Fitting an antibody to the loops of a MaoC-like protein

How does an antibody grip a surface made largely of loops, where acidic side chains and exposed backbone sit among scattered hydrophobic groups? Polar atoms that give up water need new partners, and nonpolar ones need a close fit. This is the problem posed by a bacterial MaoC-like domain-containing protein.

Target sequence: MSLNASDLKEGTTHSARLVEDLKRTQIVQYAGSSGDYNPIHTDELFATQAAGYPGVFAHGMLTMGMTGKMLTDYVGDGRLTKFGVRFTNQVWPGDDLDSTATFENMEDVDGETLANFEVTTINQDGAVVLKGYAQARVD

Starting antibody Fv: VH: QVQLLESGAVLARPGTSVKISCKASGFTFTEYIMHWVKQRPGQGLEWIGGNLALLDRTMYDPKFQGRVTITADTSTSTVFMELSSLRSEDTAVYYCARGIRRRFAYWGQGTLVTVSS VL: DIQMTQSPSSLSASVGDRVTITCKASQDISDFLSWYQQKPEKAPKSLIYYADNLADGVPSRFSGSGSGTDYTLTISSLQPEDFATYYCLQMKSYPYTFGGGTKVEIK

Structure prediction before any mutation:
């Protein structure tokens, strides 16, 4: 459940499958729970005919949420102290997503050991859809 | 604009090795899987394998594993395919390709490898 | 491995004909099927992805349909530039596998 400093060295990675064959209904569920009803995510006719996209696509924050769950599962509940991302490509219905946290270094802050990670989420084509960093308190 | 430029045709003898290349431009090379596809003269298409340089991950069709090595050079944005212990059935055009949204949207021009004694 | 059985292996047709080509997968591929057109000595060109989505720049006479294991490419009115070999490809799981191809010839 919790991550130990002794298990981390430069280049240590943790990976997880976030979703297989992302469904439009999952995007709709996120729209409801988040209150983000932007029609580029929810209305196929608007996305294609008004906005010029090939179809609806996932909210970036849905992808961040799934990546965040992987991080919390890895480092333990209540341990994640920083998590920041950039969204680099759209996530489409039908995508498989995989996320990797790569350990970079540790630092001591106010008597706590904090591990720093690079975070990358990719789709089935290898395309990076999310790139960022995470920081977590370790034992 | 995405471009995939393959190396020139190769004539090789059976039992030797060949290494061909595919130079990519117009996208962030390390962040996409680069694929290789074989086509024997007058025959269909056959997926060989691919490489994701970002994670140093390589995947192969089991039929080619052991004889094919796919590598990448991130400094030149180039993916390579090396085929060893060449046989006559290795005579083919070899395409590199990049996938997007579960299709090969971008293809190299093809590299003819001819294996003859 | 997922096998793709494409039929027919060849067909002859006249300009203006409706042409259908089928691919059958050995297991469910979740509509992760694409279609390619290849002319002699050229790289393949993407036509359709996700079973029924037209790739950019592809004429509307091309269409795809099907689900599960059974997929069809249709050319509603064959044009002179459509004489080529057509391939399906599944990208559900590795190894990715092509159908055997269908050569469309002028009658």
């Amino acid at each position: 459940m919790s991550l130990n400093a002794s298990d981390l060295k430069e280049g240590t990675t943790h990976s997880a499958r976030l979703v297989e064959d992302l469904k439009r209904t999952q995007i709709v569920q996120y729209a409801g729970s988040s209150g983000d009803y932007n029609p580029i995510h929810t209305d196929e006719l608007f996305a294609t005919q008004a906005a010029g996209y090939p179809g609806v696509f996932a909210h970036g924050m849905l992808t961040m949420g799934m990546t965040g769950k992987m991080l919390t599962d890895y480092v333990g509940d209540g341990r994640l102290t920083k998590f920041g991302v950039r969204f680099t490509n759209q996530v489409w219905p039908g995508d498989d997503l995989d996320s990797t946290a790569t350990f970079e270094n540790m630092e001591d802050v106010d008597g706590e050991t904090l591990a720093n990670f690079e975070v990358t989420t990719i789709n089935q084509d290898g395309a990076v859809v999310l790139k960022g960093y995470a920081q977590a308190r370790v034992d | 604009q995405v471009q995939l430029l393959e190396s020139g045709a190769v004539l090789a003898r059976p039992g030797t090795s060949v290494k061909i290349s595919c130079k990519a431009s117009g996208f962030t090379f390390t962040e996409y899987i680069m694929h290789w596809v074989k086509q024997r003269p007058g025959q269909g298409l056959e997926w060989i394998g691919g490489n994701l340089a970002l994670l140093d991950r390589t995947m192969y069709d089991p039929k080619f594993q052991g004889r094919v090595t796919i590598t990448a050079d991130t400094s030149t944005s180039t993916v390579f395919m090396e085929l060893s212990s060449l046989r006559s059935e290795d005579t083919a055009v070899y395409y590199c390709a990049r996938g997007i949204r579960r299709r090969f949207a971008y293809w190299g021009q093809g590299t003819l490898v001819t294996v003859s004694s | 491995d997922i096998q793709m059985t494409q039929s027919p292996s060849s067909l002859s047709a006249s300009v203006g004909d409706r042409v259908t080509i089928t691919c059958k997968a050995s297991q469910d591929i979740s509509d992760f099927l694409s279609w390619y057109q290849q002319k002699p000595e050229k790289a393949p060109k993407s036509l359709i992805y996700y079973a029924d989505n037209l790739a950019d720049g592809v004429p509307s006479r091309f269409s795809g349909s099907g689900s599960g294991t059974d997929y069809t490419l249709t050319i509603s009115s064959l044009q002179p530039e459509d004489f080529a070999t057509y391939y399906c490809l599944q990208m559900k799981s590795y190894p990715y596998t092509f159908g055997g191809g269908t050569k469309v010839e002028i009658k």

Every structure and outcome here is computed, not measured. Numbering is sequential along each chain, and residues marked heavy or light belong to the antibody. Each round is compared with the baseline, the best design so far.

Round 1. Heavy Leu55 in CDR-H2 grazes target Ile122, while light Phe32 in CDR-L1 rests against target Asp21 and Gly94. What follows from heavy p.Leu55Tyr + light p.Phe32His?

Prediction: The pair is expected to help, and both changes join the baseline. Heavy Tyr55 packs against Ile122, and light His32 hydrogen-bonds to Asp21 while keeping Gly94. Better hydrophobic coverage and a polar partner for the carboxylate could each contribute.

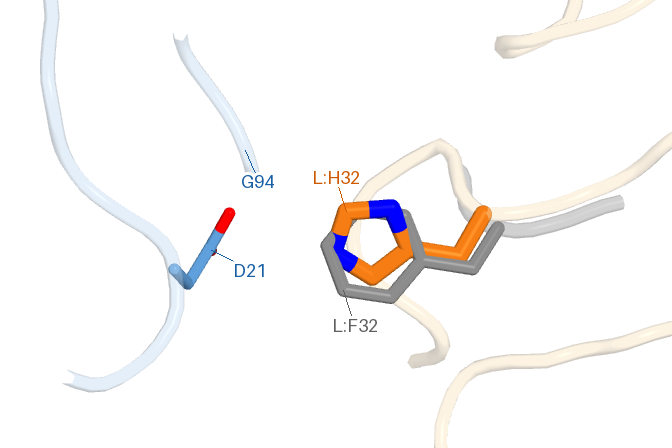
Light p.Phe32His beside target Asp21 and Gly94, with the old side chain gray, the new one orange and target residues blue. Here and below, any dashes link polar atoms that lie close in one sampled model; some don't hold up in repeat predictions, and the text doesn't count them.

Round 2. Light Asn53 in CDR-L2 has no lasting contact with the target. What does light p.Asn53Ile do?

Prediction: It comes out ahead and is kept. Light Ile53 brushes target Pro54. A nonpolar side chain plausibly suits the proline ring, though so faint a contact is a thin explanation.

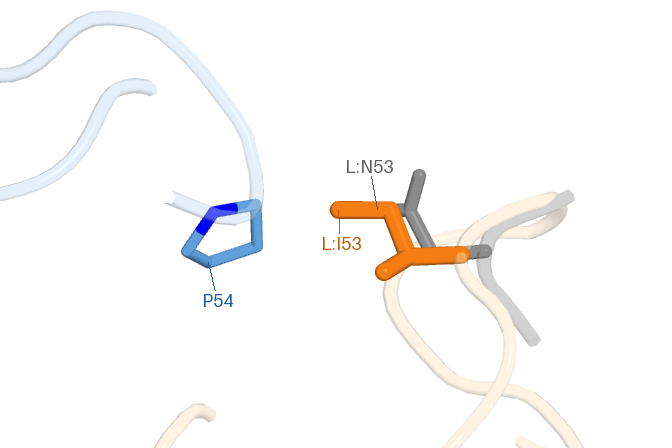
Light p.Asn53Ile near target Pro54.

Round 3. Heavy Thr28 in CDR-H1 also lacks a steady target contact. How does heavy p.Thr28Ile fare?

Prediction: It comes out about level, so the baseline stands. Isoleucine finds no partner either, probably because this position lies outside the interface.

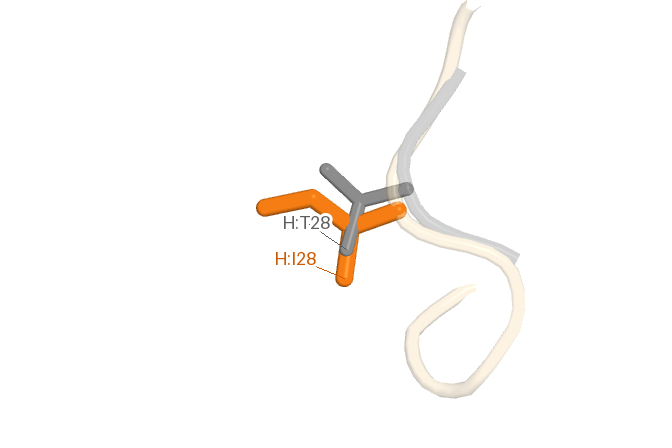
Heavy p.Thr28Ile, with no target residue close enough to draw.

Round 4. Heavy Leu52 in CDR-H2 lies against target Gly126. Heavy Arg102 in CDR-H3 forms a salt bridge with target Asp96, hydrogen-bonds to the Gly94 backbone, leans on Gln124 and bonds to Asp125 through its own backbone. What about heavy p.Leu52Glu + p.Arg102Gln?

Prediction: The pair falls far behind and is dropped. The antibody can no longer be placed reliably. Glutamine cannot form the salt bridge, and glutamate brings charge to a packing position; either could be responsible.

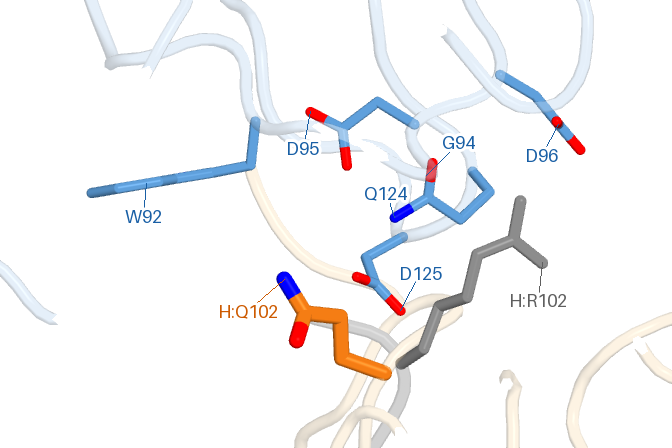
Heavy p.Arg102Gln laid onto the earlier pose, near target Gly94, Asp96, Gln124 and Asp125.

Round 5. Heavy Ile100 in CDR-H3 just reaches target Asp125, and heavy Arg102 holds Gly94, Asp96, Gln124 and Asp125. What results from heavy p.Ile100Val + p.Arg102Lys?

Prediction: This is expected to hurt badly and is discarded. No dependable binding arrangement emerges. Lysine keeps the charge but lacks arginine's flat, multi-donor guanidinium group, which may matter, although the valine could share the blame.

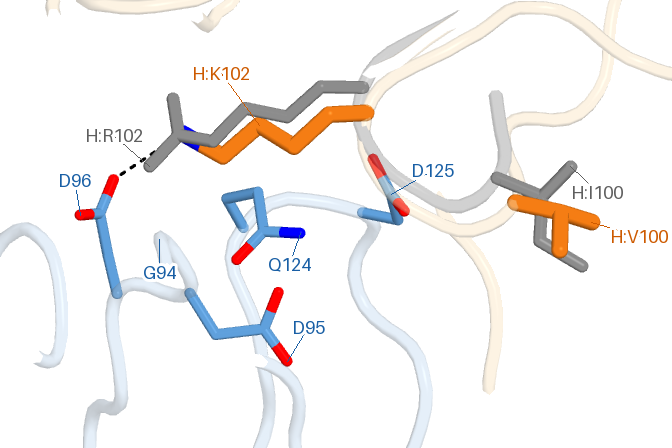
Heavy p.Ile100Val + p.Arg102Lys near target Gly94, Asp96, Gln124 and Asp125.

Round 6. Heavy Tyr55 packs against target Ile122. What is the effect of heavy p.Tyr55Ile?

Prediction: The variant comes out far behind, so tyrosine stays. Isoleucine only skims Ile122, and heavy Ile33 loses its contact with target Gly126. Like the original leucine, it seems to lack the reach of the aromatic ring.

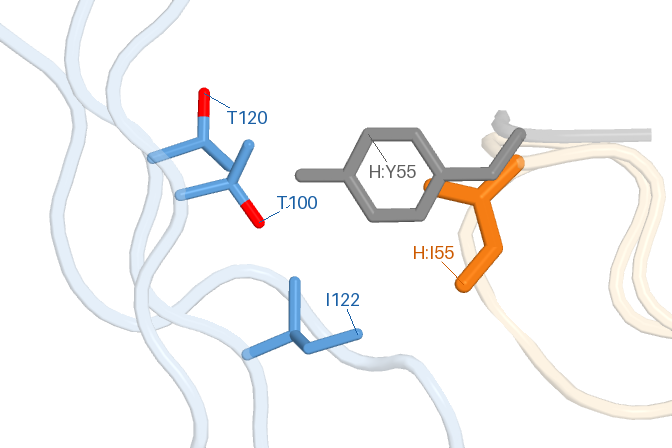
Heavy p.Tyr55Ile near target Thr100, Thr120 and Ile122.

Round 7. Heavy Met34 in CDR-H1 makes no consistent target contact, and heavy Ile100 grazes target Asp125. Where does heavy p.Met34Leu + p.Ile100Asp land?

Prediction: It lands ahead, and both changes carry forward. Heavy Leu34 remains out of contact and heavy Asp100 only grazes Asp125, but heavy Tyr55 gains a hydrogen bond to target Thr100. Bringing two acids close would not normally help, so the benefit may be indirect, and neither change can be credited alone.

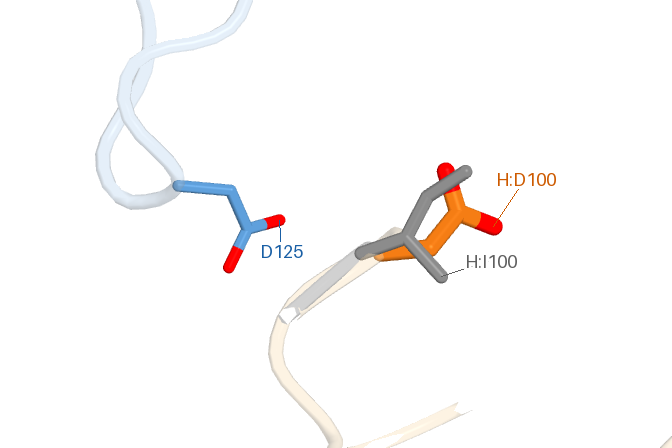
Heavy p.Ile100Asp near target Asp125.

Round 8. Heavy Ile33 in CDR-H1 shares a backbone hydrogen bond with target Asp125 and packs against it and Gly126. Light His32 bonds to target Asp21 and touches Gly94. What happens with heavy p.Ile33Arg + light p.His32Arg?

Prediction: The pair is expected to hurt severely and is set aside. The modelled placement becomes uncertain. Although both positions face aspartates, one or both long cations may not fit.

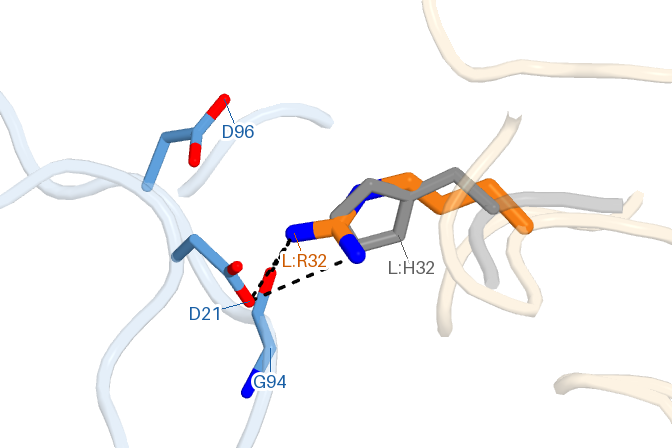
Light p.His32Arg near target Asp21, Gly94 and Asp96.

Round 9. Heavy Arg101 in CDR-H3 starts out against target Pro54 and Trp92, with its backbone bonded to Asp125. How does heavy p.Arg101Phe compare?

Prediction: It trails by a wide margin, and arginine stays. No convincing complex is found. A rigid, neutral ring apparently cannot replace a flexible cation, which can interact favorably with tryptophan and complement the acidic surroundings.

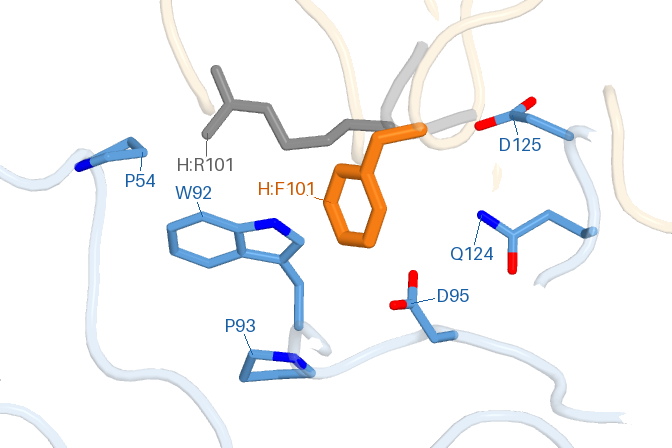
Heavy p.Arg101Phe laid onto the earlier pose, near target Pro54, Trp92 and Asp125.

Round 10. Heavy Arg102 engages target Gly94, Asp96, Gln124 and Asp125, while light His32 meets Asp21 and Gly94. What comes of heavy p.Arg102Tyr + light p.His32Tyr?

Prediction: The pair comes out far behind and is not kept. Its position on the target is unresolved. Losing the salt bridge is a likely cause, though the larger light-chain ring may also interfere.

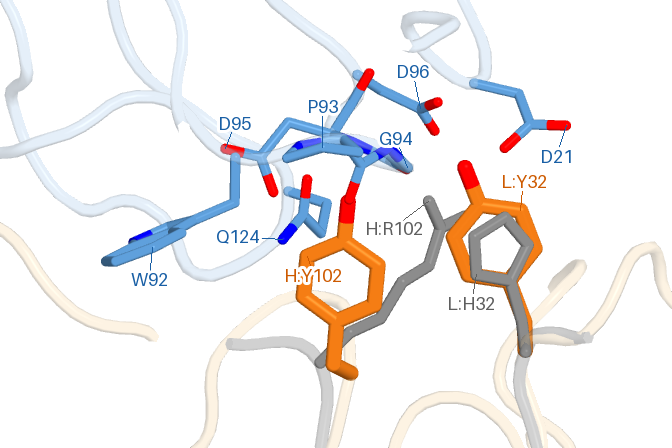
Heavy p.Arg102Tyr + light p.His32Tyr laid onto the earlier pose, near target Asp21, Gly94 and Asp96.

Round 11. Heavy Tyr32 in CDR-H1 sits against target Ala127. What does heavy p.Tyr32Leu bring?

Prediction: It is expected to hurt, so tyrosine remains. Leucine touches both Ala127 and Asp125, so the contact pattern does not explain the setback. Perhaps the flat ring fits better or supports its own loop.

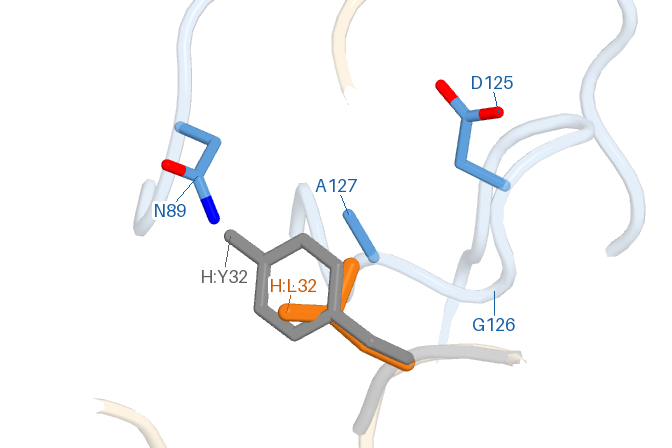
Heavy p.Tyr32Leu near target Asp125, Gly126 and Ala127.

Round 12. Light Met91 in CDR-L3 makes glancing contact with target Asp125. What is the result of light p.Met91Ala?

Prediction: Alanine comes out ahead and enters the baseline. It has no steady target contact, and heavy Ile33 stops packing against target Gly126. These losses do not explain the gain; removing bulk may ease crowding near Asp125.

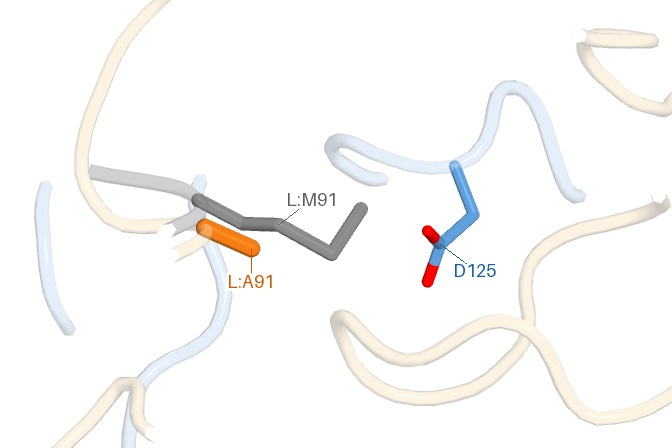
Light p.Met91Ala near target Asp125.

Round 13. Heavy Gly99 in CDR-H3 is marginally in contact with target Asp125, as is light framework Tyr49 with target Pro54. How does heavy p.Gly99Gln + light p.Tyr49Trp turn out?

Prediction: The pair is expected to hurt greatly and is dropped. Glutamine hydrogen-bonds to Asp125 and the target Gln124 backbone, and tryptophan packs against Pro54. However, heavy Glu31 loses its salt bridge to target Lys131, heavy Tyr32 leaves target Ala127, and light Tyr50 leaves target Gly94. Added bulk at either position may shift the whole interface.

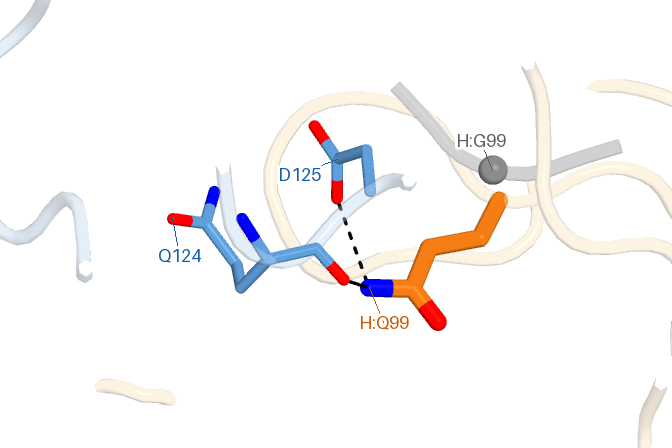
Heavy p.Gly99Gln near target Gln124 and Asp125.

Round 14. Heavy Arg102 links target Gly94, Asp96, Gln124 and Asp125. What does heavy p.Arg102Asn do alone?

Prediction: It falls far behind, leaving the baseline intact. No trustworthy placement remains. This change isolates the arginine's importance and, with the glutamine, lysine and tyrosine variants, suggests a need for charge, reach and hydrogen-bond geometry together.

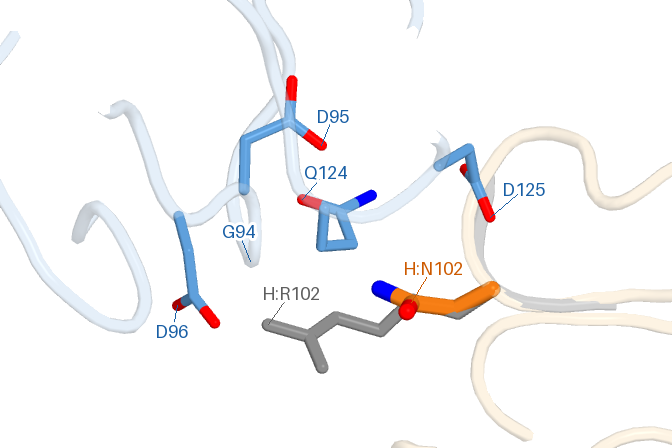
Heavy p.Arg102Asn laid onto the earlier pose, near target Gly94, Asp96, Gln124 and Asp125.

Round 15. Heavy Ile33 packs against target Asp125 and shares a backbone hydrogen bond with it. What follows from heavy p.Ile33Phe?

Prediction: It makes little difference, and isoleucine stays. Phenylalanine preserves both interactions, suggesting that either hydrophobic side chain serves while the backbone bond holds.

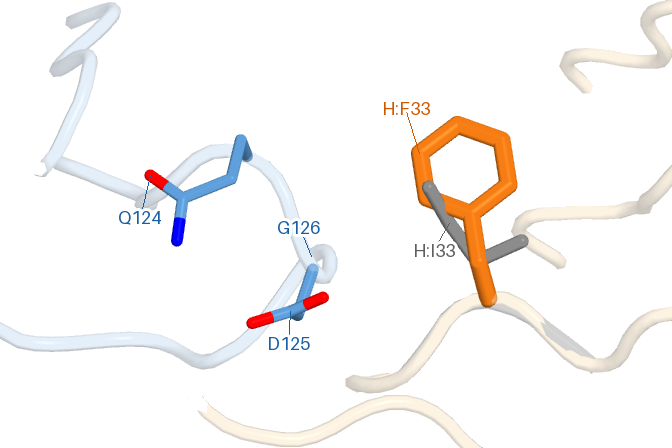
Heavy p.Ile33Phe near target Gln124, Asp125 and Gly126.

The best design comes from round 12 and combines heavy p.Met34Leu + p.Leu55Tyr + p.Ile100Asp with light p.Phe32His + p.Asn53Ile + p.Met91Ala. It comes out far ahead of the start in the prediction, with a confidently modelled interface.

Final antibody Fv: VH: QVQLLESGAVLARPGTSVKISCKASGFTFTEYILHWVKQRPGQGLEWIGGNLALYDRTMYDPKFQGRVTITADTSTSTVFMELSSLRSEDTAVYYCARGDRRRFAYWGQGTLVTVSS VL: DIQMTQSPSSLSASVGDRVTITCKASQDISDHLSWYQQKPEKAPKSLIYYADILADGVPSRFSGSGSGTDYTLTISSLQPEDFATYYCLQAKSYPYTFGGGTKVEIK

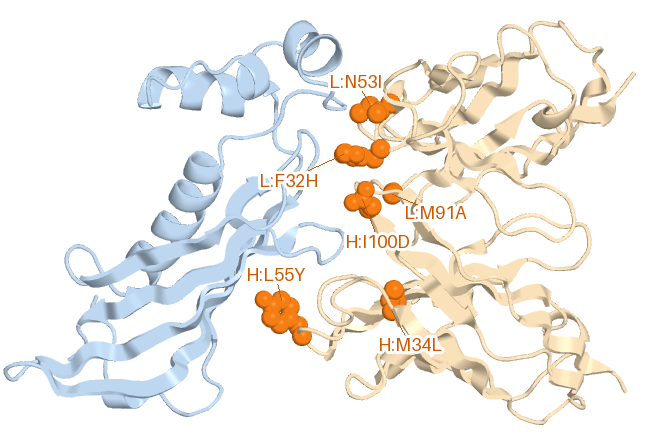
The final complex, with the target pale blue, the antibody pale orange and side chains that differ from the start as orange spheres.

The predictions favor a binder built around the target loop from Gln124 to Val128. Heavy Glu31, Ile33, Arg101 and Arg102 hold it through their backbones, while heavy Tyr32 and Leu52 pack against it. Arginine is preferred at heavy 101, against target Trp92, and at heavy 102, against target Gly94 and Asp96.

Around this core, the modelled interface favors tyrosine at heavy 55 for target Ile122 and Thr100, and a compact hydrogen-bonding ring at light 32 for target Asp21. It retains an acid at heavy 31 for target Lys131 and light Tyr50 against target Pro93 and Gly94. Light 53 prefers a nonpolar side chain, light 91 a small one, and heavy 33 accepts isoleucine or phenylalanine.

The predictions argue against replacing either CDR-H3 arginine, trading heavy Tyr32 or Tyr55 for an aliphatic residue, pairing arginines at heavy 33 and light 32, or enlarging heavy 99 and light 49 together, where new contacts come at the expense of established ones.